# Shaping a nanobody against human cystatin-B

This site on cystatin-B poses a mixed chemical problem: a binder must cover nonpolar side chains on strands and loops while satisfying polar groups along a neighbouring helix. Burying those groups strips away their water, a cost that well-placed hydrogen bonds can offset.

Target: MMCGAPSATQPATAETQHIADQVRSQLEEKENKKFPVFKAVSFKSQVVAGTNYFIKVHVGDEDFVHLRVFQSLPHENKPLTLSNYQTNKAKHDELTYF

Starting nanobody: AVQLQASGGGFVQPGGSLRLSCAASGFRFFILWMGWFRQAPGKEREFVSAILSLVGYPYYADSVKGRFTISRDNSKNTVYLQMNSLRAEDTATYYCAANVIIGANSPEIKDYWGQGTQVTVSS

Here is the predicted structure of the unmutated complex.
Amino acid sequence: MMCGAPSATQPATAETQHIADQVRSQLEEKENKKFPVFKAVSFKSQVVAGTNYFIKVHVGDEDFVHLRVFQSLPHENKPLTLSNYQTNKAKHDELTYF
Amino acid sequence: AVQLQASGGGFVQPGGSLRLSCAASGFRFFILWMGWFRQAPGKEREFVSAILSLVGYPYYADSVKGRFTISRDNSKNTVYLQMNSLRAEDTATYYCAANVIIGANSPEIKDYWGQGTQVTVSS
């Protein structure tokens, strides 16, 4: 495994939201439910022969999910992939490496 | 659609330097990465360098690592390629490329390419 140290957690930006949106349907398929609320709130990253983004997403009420989204190397030109996730997270649960 | 405008090419002696720039413009797009590819006559286009938009991490081809530096100005959707210690084998047309998310309701990831700018390294 190529390991870069994860970045510190940063507030989400519009770009973070667009990245999350690219894997929304992958999460919905895996959970067999829809997420009409899907707002990225924070993220961090780790470079691993490509880049992992760890994104906290508000999915309604006091419910959050953490996503791991993989972005391949630029010259590989592959779609963003939801490689792992955690559900039933709280607002102040820290993003971790998972 | 997205348009890429590249500039900064030219003629330079071996060991010299050039700085390329590329600005992206358009409607309803968000950049995942911007970068540079090059193509010499009779050769396939090859990757040179790219920088991730969200986190600013740069990638380089082995052939340019240590000599070229990519940087960005996110406020202007612009990337720069500082090319130092240029060699004859760096002679090529340099193309700016962007990998972007485009569209609002059915967003998709697409690559866009500029028209290219010539870099010639010759004594």
């Amino acid at each position: 495994m190529m390991c870069g140290a994860p970045s510190a957690t940063q507030p989400a930006t519009a770009e973070t939201q667009h990245i999350a949106d690219q894997v929304r349907s992958q999460l919905e398929e895996k959970e067999n439910k829809k997420f009409p609320v899907f707002k990225a709130v924070s993220f961090k990253s780790q470079v691993v022969a490509g880049t992992n983004y760890f994104i906290k997403v508000h999915v309604g009420d006091e419910d959050f999910v953490h996503l791991r989204v993989f972005q391949s190397l630029p010259h590989e030109n592959k779609p963003l992939t939801l490689s792992n996730y955690q559900t039933n997270k709280a607002k102040h649960d820290e993003l971790t490496y998972f | 659609a997205v348009q890429l405008q590249a500039s900064g090419g030219g003629f330079v002696q071996p060991g010299g330097s050039l700085r390329l720039s590329c600005a992206a413009s358009g409607f309803r797009f968000f950049i995942l990465w911007m970068g540079w590819f090059r193509q010499a006559p009779g050769k396939e286009r090859e990757f040179v360098s790219a920088i991730l938009s969200l986190v600013g991490y740069p990638y380089y081809a082995d052939s340019v690592k240590g000599r070229f530096t990519i940087s960005r100005d996110n406020s202007k959707n612009t990337v720069y390629l500082q090319m130092n210690s240029l060699r004859a084998e760096d002679t090529a047309t340099y193309y700016c490329a962007a990998n972007v998310i485009i569209g609002a309701n059915s967003p998709e990831i697409k690559d866009y390419w500029g028209q290219g700018t010539q870099v010639t390294v010759s004594s």

All structures and binding effects here come from computation, not experiment. Numbering runs sequentially along each chain, without an antibody scheme. Residues belong to the binder unless marked as the target's, and CDR1 to CDR3 are its binding loops. Each variant is built on the running best, initially the starting nanobody, and compared with it.

## 1. Changes in CDR1 and CDR3

Problem: What do F30Y, I101P, N105G and I109V do together?

Solution: They bring a predicted loss and are dropped. Y30 adds hydrogen bonds to the target backbone at H18 and I19. However, P101 and V109 only graze target Q22, which both isoleucines pack against. The reduced helix packing may outweigh the new bonds.

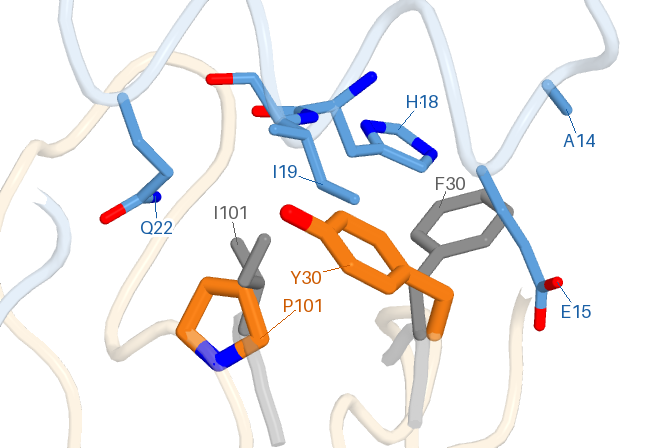
F30Y and I101P near target H18, I19 and Q22, with old side chains gray, new ones orange and target residues blue. Dashes in these pictures mark polar contacts in a single prediction; only those that persist from model to model count as bonds in the text.

## 2. Rings beside the helix

Problem: Does the helix accommodate L32Y and I101H?

Solution: The predicted loss is large, and the start is retained. L32 originally brushes target I19 and Q71, while I101 rests against target H18 and Q22. Polar rings may fit poorly here, but the variant cannot be placed reliably enough to tell.

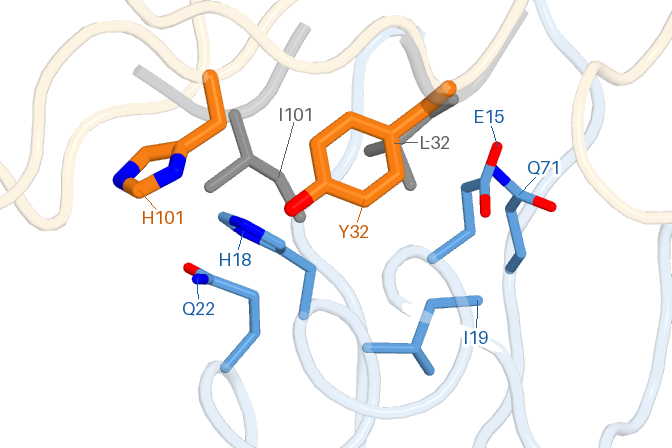
L32Y and I101H near target H18, I19, Q22 and Q71.

## 3. Resizing aromatic positions

Problem: How does F30W fare alongside Y59T?

Solution: A large predicted loss rules the pair out. In CDR2, Y59 hydrogen-bonds to the target's T51 and G50 backbone and covers its L73 and P74. Threonine is probably too short to do all this. With no dependable model of the complex, though, the bulkier W30 remains a suspect too.

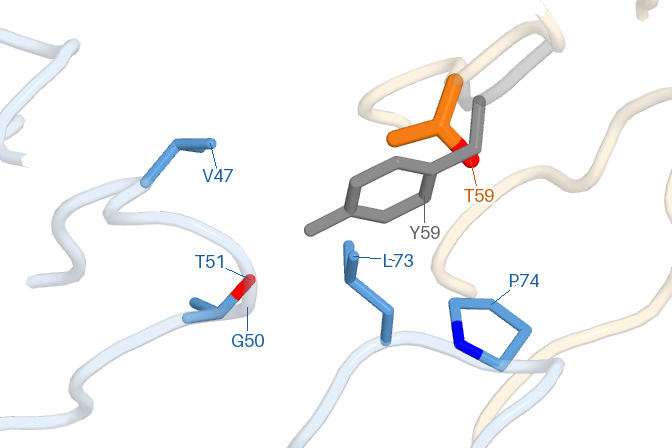
Y59T near target G50, T51, L73 and P74.

## 4. Changes across the loops

Problem: What follows from W33F, L54T, Y57F and I101Y?

Solution: This set is discarded after a large predicted loss. All four original residues pack against the target, including W33 at target P74 and L54 at target E15, I19, F43 and Y53. The new binding arrangement is uncertain, so no single change can be blamed.

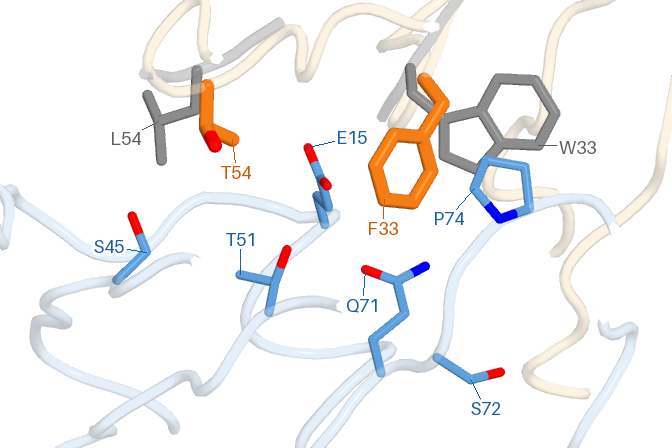
L54T and W33F near target E15, T51 and P74, with the old binder laid onto the new pose.

## 5. Smaller residues in CDR3

Problem: What happens with P107G and I109V?

Solution: A predicted gain makes this the running best. P107 only skims target Q22, whereas G107 hydrogen-bonds to it through the backbone. V109 gives up most of the isoleucine's contact there. Glycine's flexibility and free backbone NH, both absent in proline, plausibly suit the glutamine's amide.

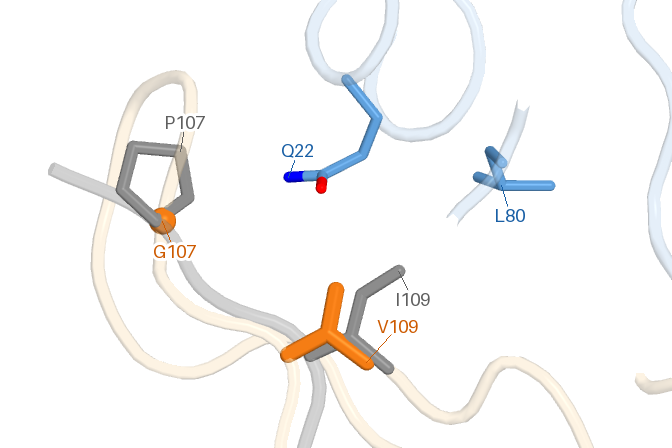
I109V and P107G near target Q22 and L80.

## 6. Reworking CDR3

Problem: How do A104K, N105G, S106T and D111T affect the design?

Solution: Together they yield a predicted gain and carry forward. N105 merely brushes target D21, but the G105 backbone bonds to target Q22 and S25. K104 and T106 make light contacts, and T111 keeps the aspartate's bond to target N77. The added helix bonds may explain the result, although no change is isolated.

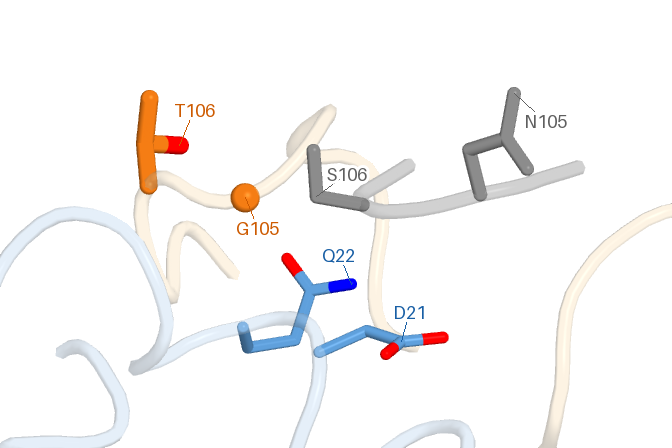
S106T and N105G near target D21 and Q22, with the old binder laid onto the new pose.

## 7. A hydroxyl and a shorter branch

Problem: Do F30Y and I102V shift the balance?

Solution: The prediction is essentially unchanged, so neither is kept. Y30 preserves the phenylalanine's packing and bonds to target H18, while S53 loses its bond to target E15, perhaps an even trade. Position 102 makes no lasting contact either way.

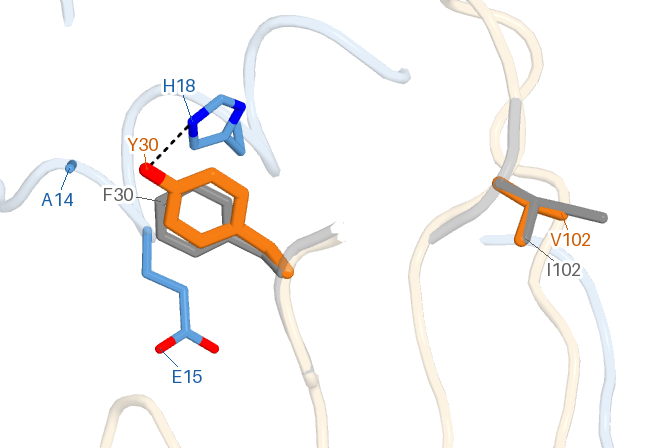
F30Y and I102V with target A14, E15 and H18.

## 8. Replacing valines

Problem: What comes of V55I and V100S?

Solution: It is roughly a predicted tie, and the running best stands. I55 extends the valine's contact with target F43 to target S45, but the S53 bond to target E15 disappears. Neither residue at 100 steadily engages the target.

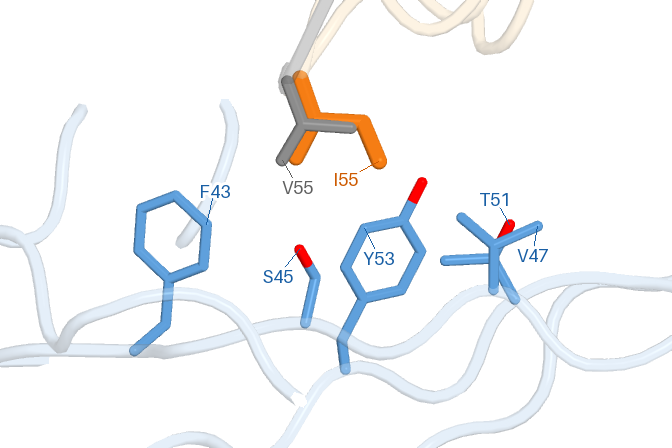
V55I near target F43, S45 and Y53.

## 9. New shapes in CDR1 and CDR2

Problem: How does the site receive F30T, W33L, L54W and Y59R?

Solution: The variant suffers a large predicted loss and is set aside. T30 and L33 still touch the target, and W54 reaches further than leucine. R59 bonds to the backbone of target V48 but forfeits the tyrosine's contacts with target G50, T51, L73 and P74. That is a likely cost, consistent with variant 3.

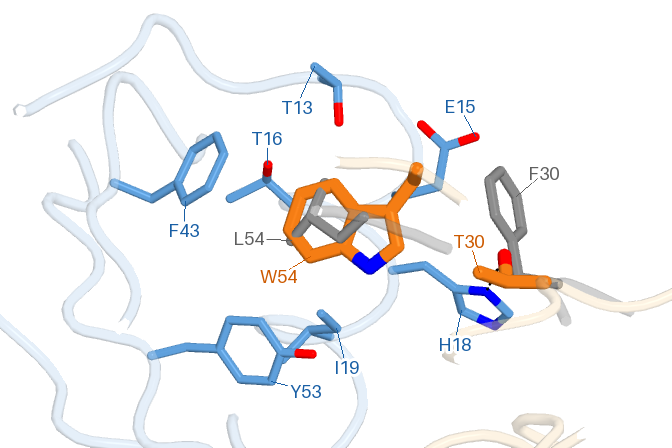
L54W and F30T near target E15, H18, F43 and Y53.

## 10. Along the helix and strands

Problem: What is the effect of F30Y, V55I, I101P and V109T?

Solution: A slight predicted loss leaves the running best in place. I101 spans target H18, Q22 and L80, of which proline retains only Q22, and N99 loses its bond to target N77. A new bond from Y30 to the backbone of target I19 may partly compensate.

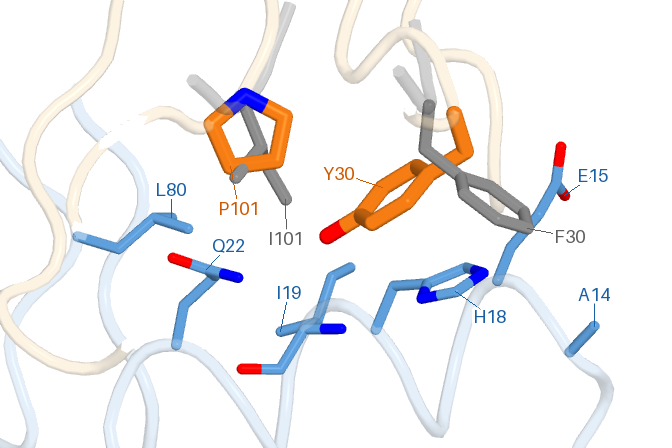
F30Y and I101P near target H18, I19, Q22 and L80.

## 11. Side chains in place of glycines

Problem: Where do F30M, G103H, G105L and G107R lead?

Solution: They lead to a predicted loss, and none is kept. L105 leans on target D21 in place of the glycine's bonds to target Q22 and S25. R107 bonds to target L80 and T81 but loses the backbone pairing with target Q22 and L80. Close backbone approach seems worth more than these side-chain contacts.

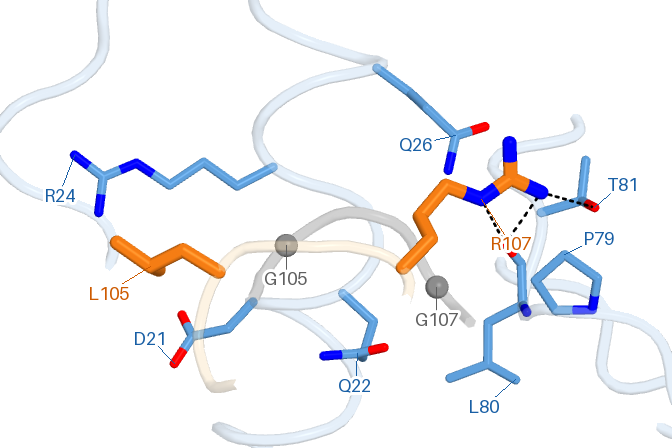
G107R and G105L near target D21, Q22, L80 and T81.

## 12. Polar changes in CDR2 and CDR3

Problem: How do S53Y, L54H, N99Q and G105N perform?

Solution: With a large predicted loss, they go no further. The new tyrosine lacks the serine's bond to target E15, and H54 loses the leucine's packing against target Y53. Q99 switches its bond from target N77 to target Q71, and N105 no longer bonds to target S25. These disruptions may add up.

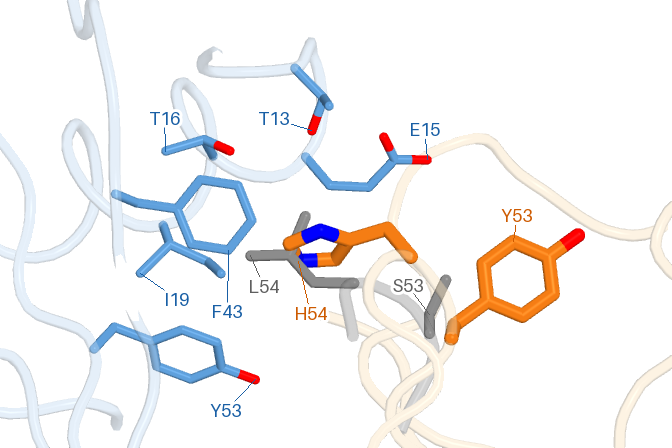
L54H and S53Y near target E15, F43 and Y53.

## 13. Branched residues in CDR3

Problem: What results from K104L and G107T?

Solution: The result is a predicted loss, so both are dropped. L104 loses the lysine's faint contact with target Q22. T107 rests against that glutamine but lacks the glycine's backbone bonds, again suggesting that a side chain here hinders close approach.

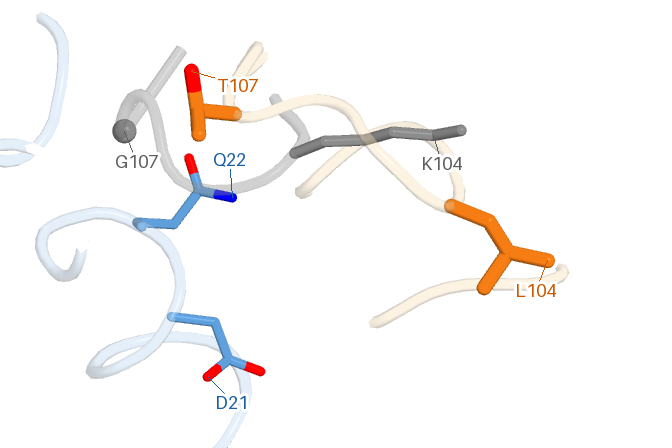
G107T and K104L near target D21 and Q22, with the old binder laid onto the new pose.

## 14. Changes in CDR1 and CDR2

Problem: How do R28T, F30Y, V55I and P58T combine?

Solution: They produce a predicted gain, and all are kept. Y30 holds on to target E15 and H18 but leaves target A14, while I55 adds target S45. Positions 28 and 58 have no stable target contact before or after. Since F30Y and V55I also appear in ties and losses, the contacts do not explain this gain.

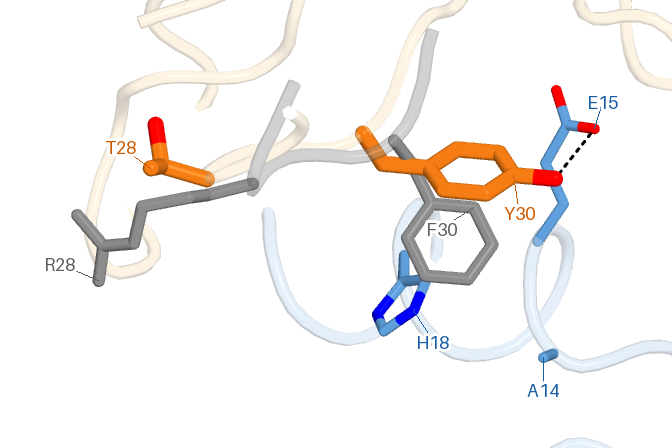
F30Y and R28T with target A14, E15 and H18.

## What this target wants

The overall best combines variants 5, 6 and 14, with a confidently modelled interface and a large predicted gain over the start.

Final nanobody: AVQLQASGGGFVQPGGSLRLSCAASGFTFYILWMGWFRQAPGKEREFVSAILSLIGYTYYADSVKGRFTISRDNSKNTVYLQMNSLRAEDTATYYCAANVIIGKGTGEVKTYWGQGTQVTVSS

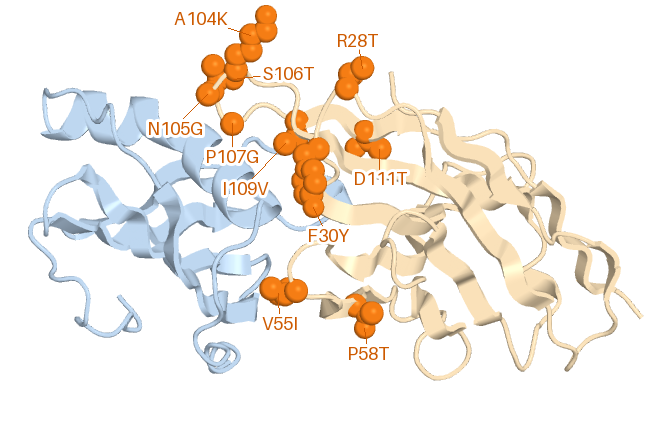
The final complex, with the target pale blue, the binder pale orange and side chains that differ from the start as orange spheres.

Because changes always come in groups, lessons about single positions are inferences. In CDR2, the predictions favor tyrosine at 59, bonding to target G50 and T51 while covering target L73 and P74, and leucine at 54 against target F43 and Y53. They retain W33 against target P74, along with small polar partners: S53 for target E15, and N99 and T111 for target N77.

Along the helix, they favor phenylalanine or tyrosine at 30, nonpolar isoleucine at 101, and glycines at 105 and 107, whose backbones bond to target Q22, S25 and L80. They argue against replacing Y59 or L54, putting a ring at 101, or adding side chains to those glycines.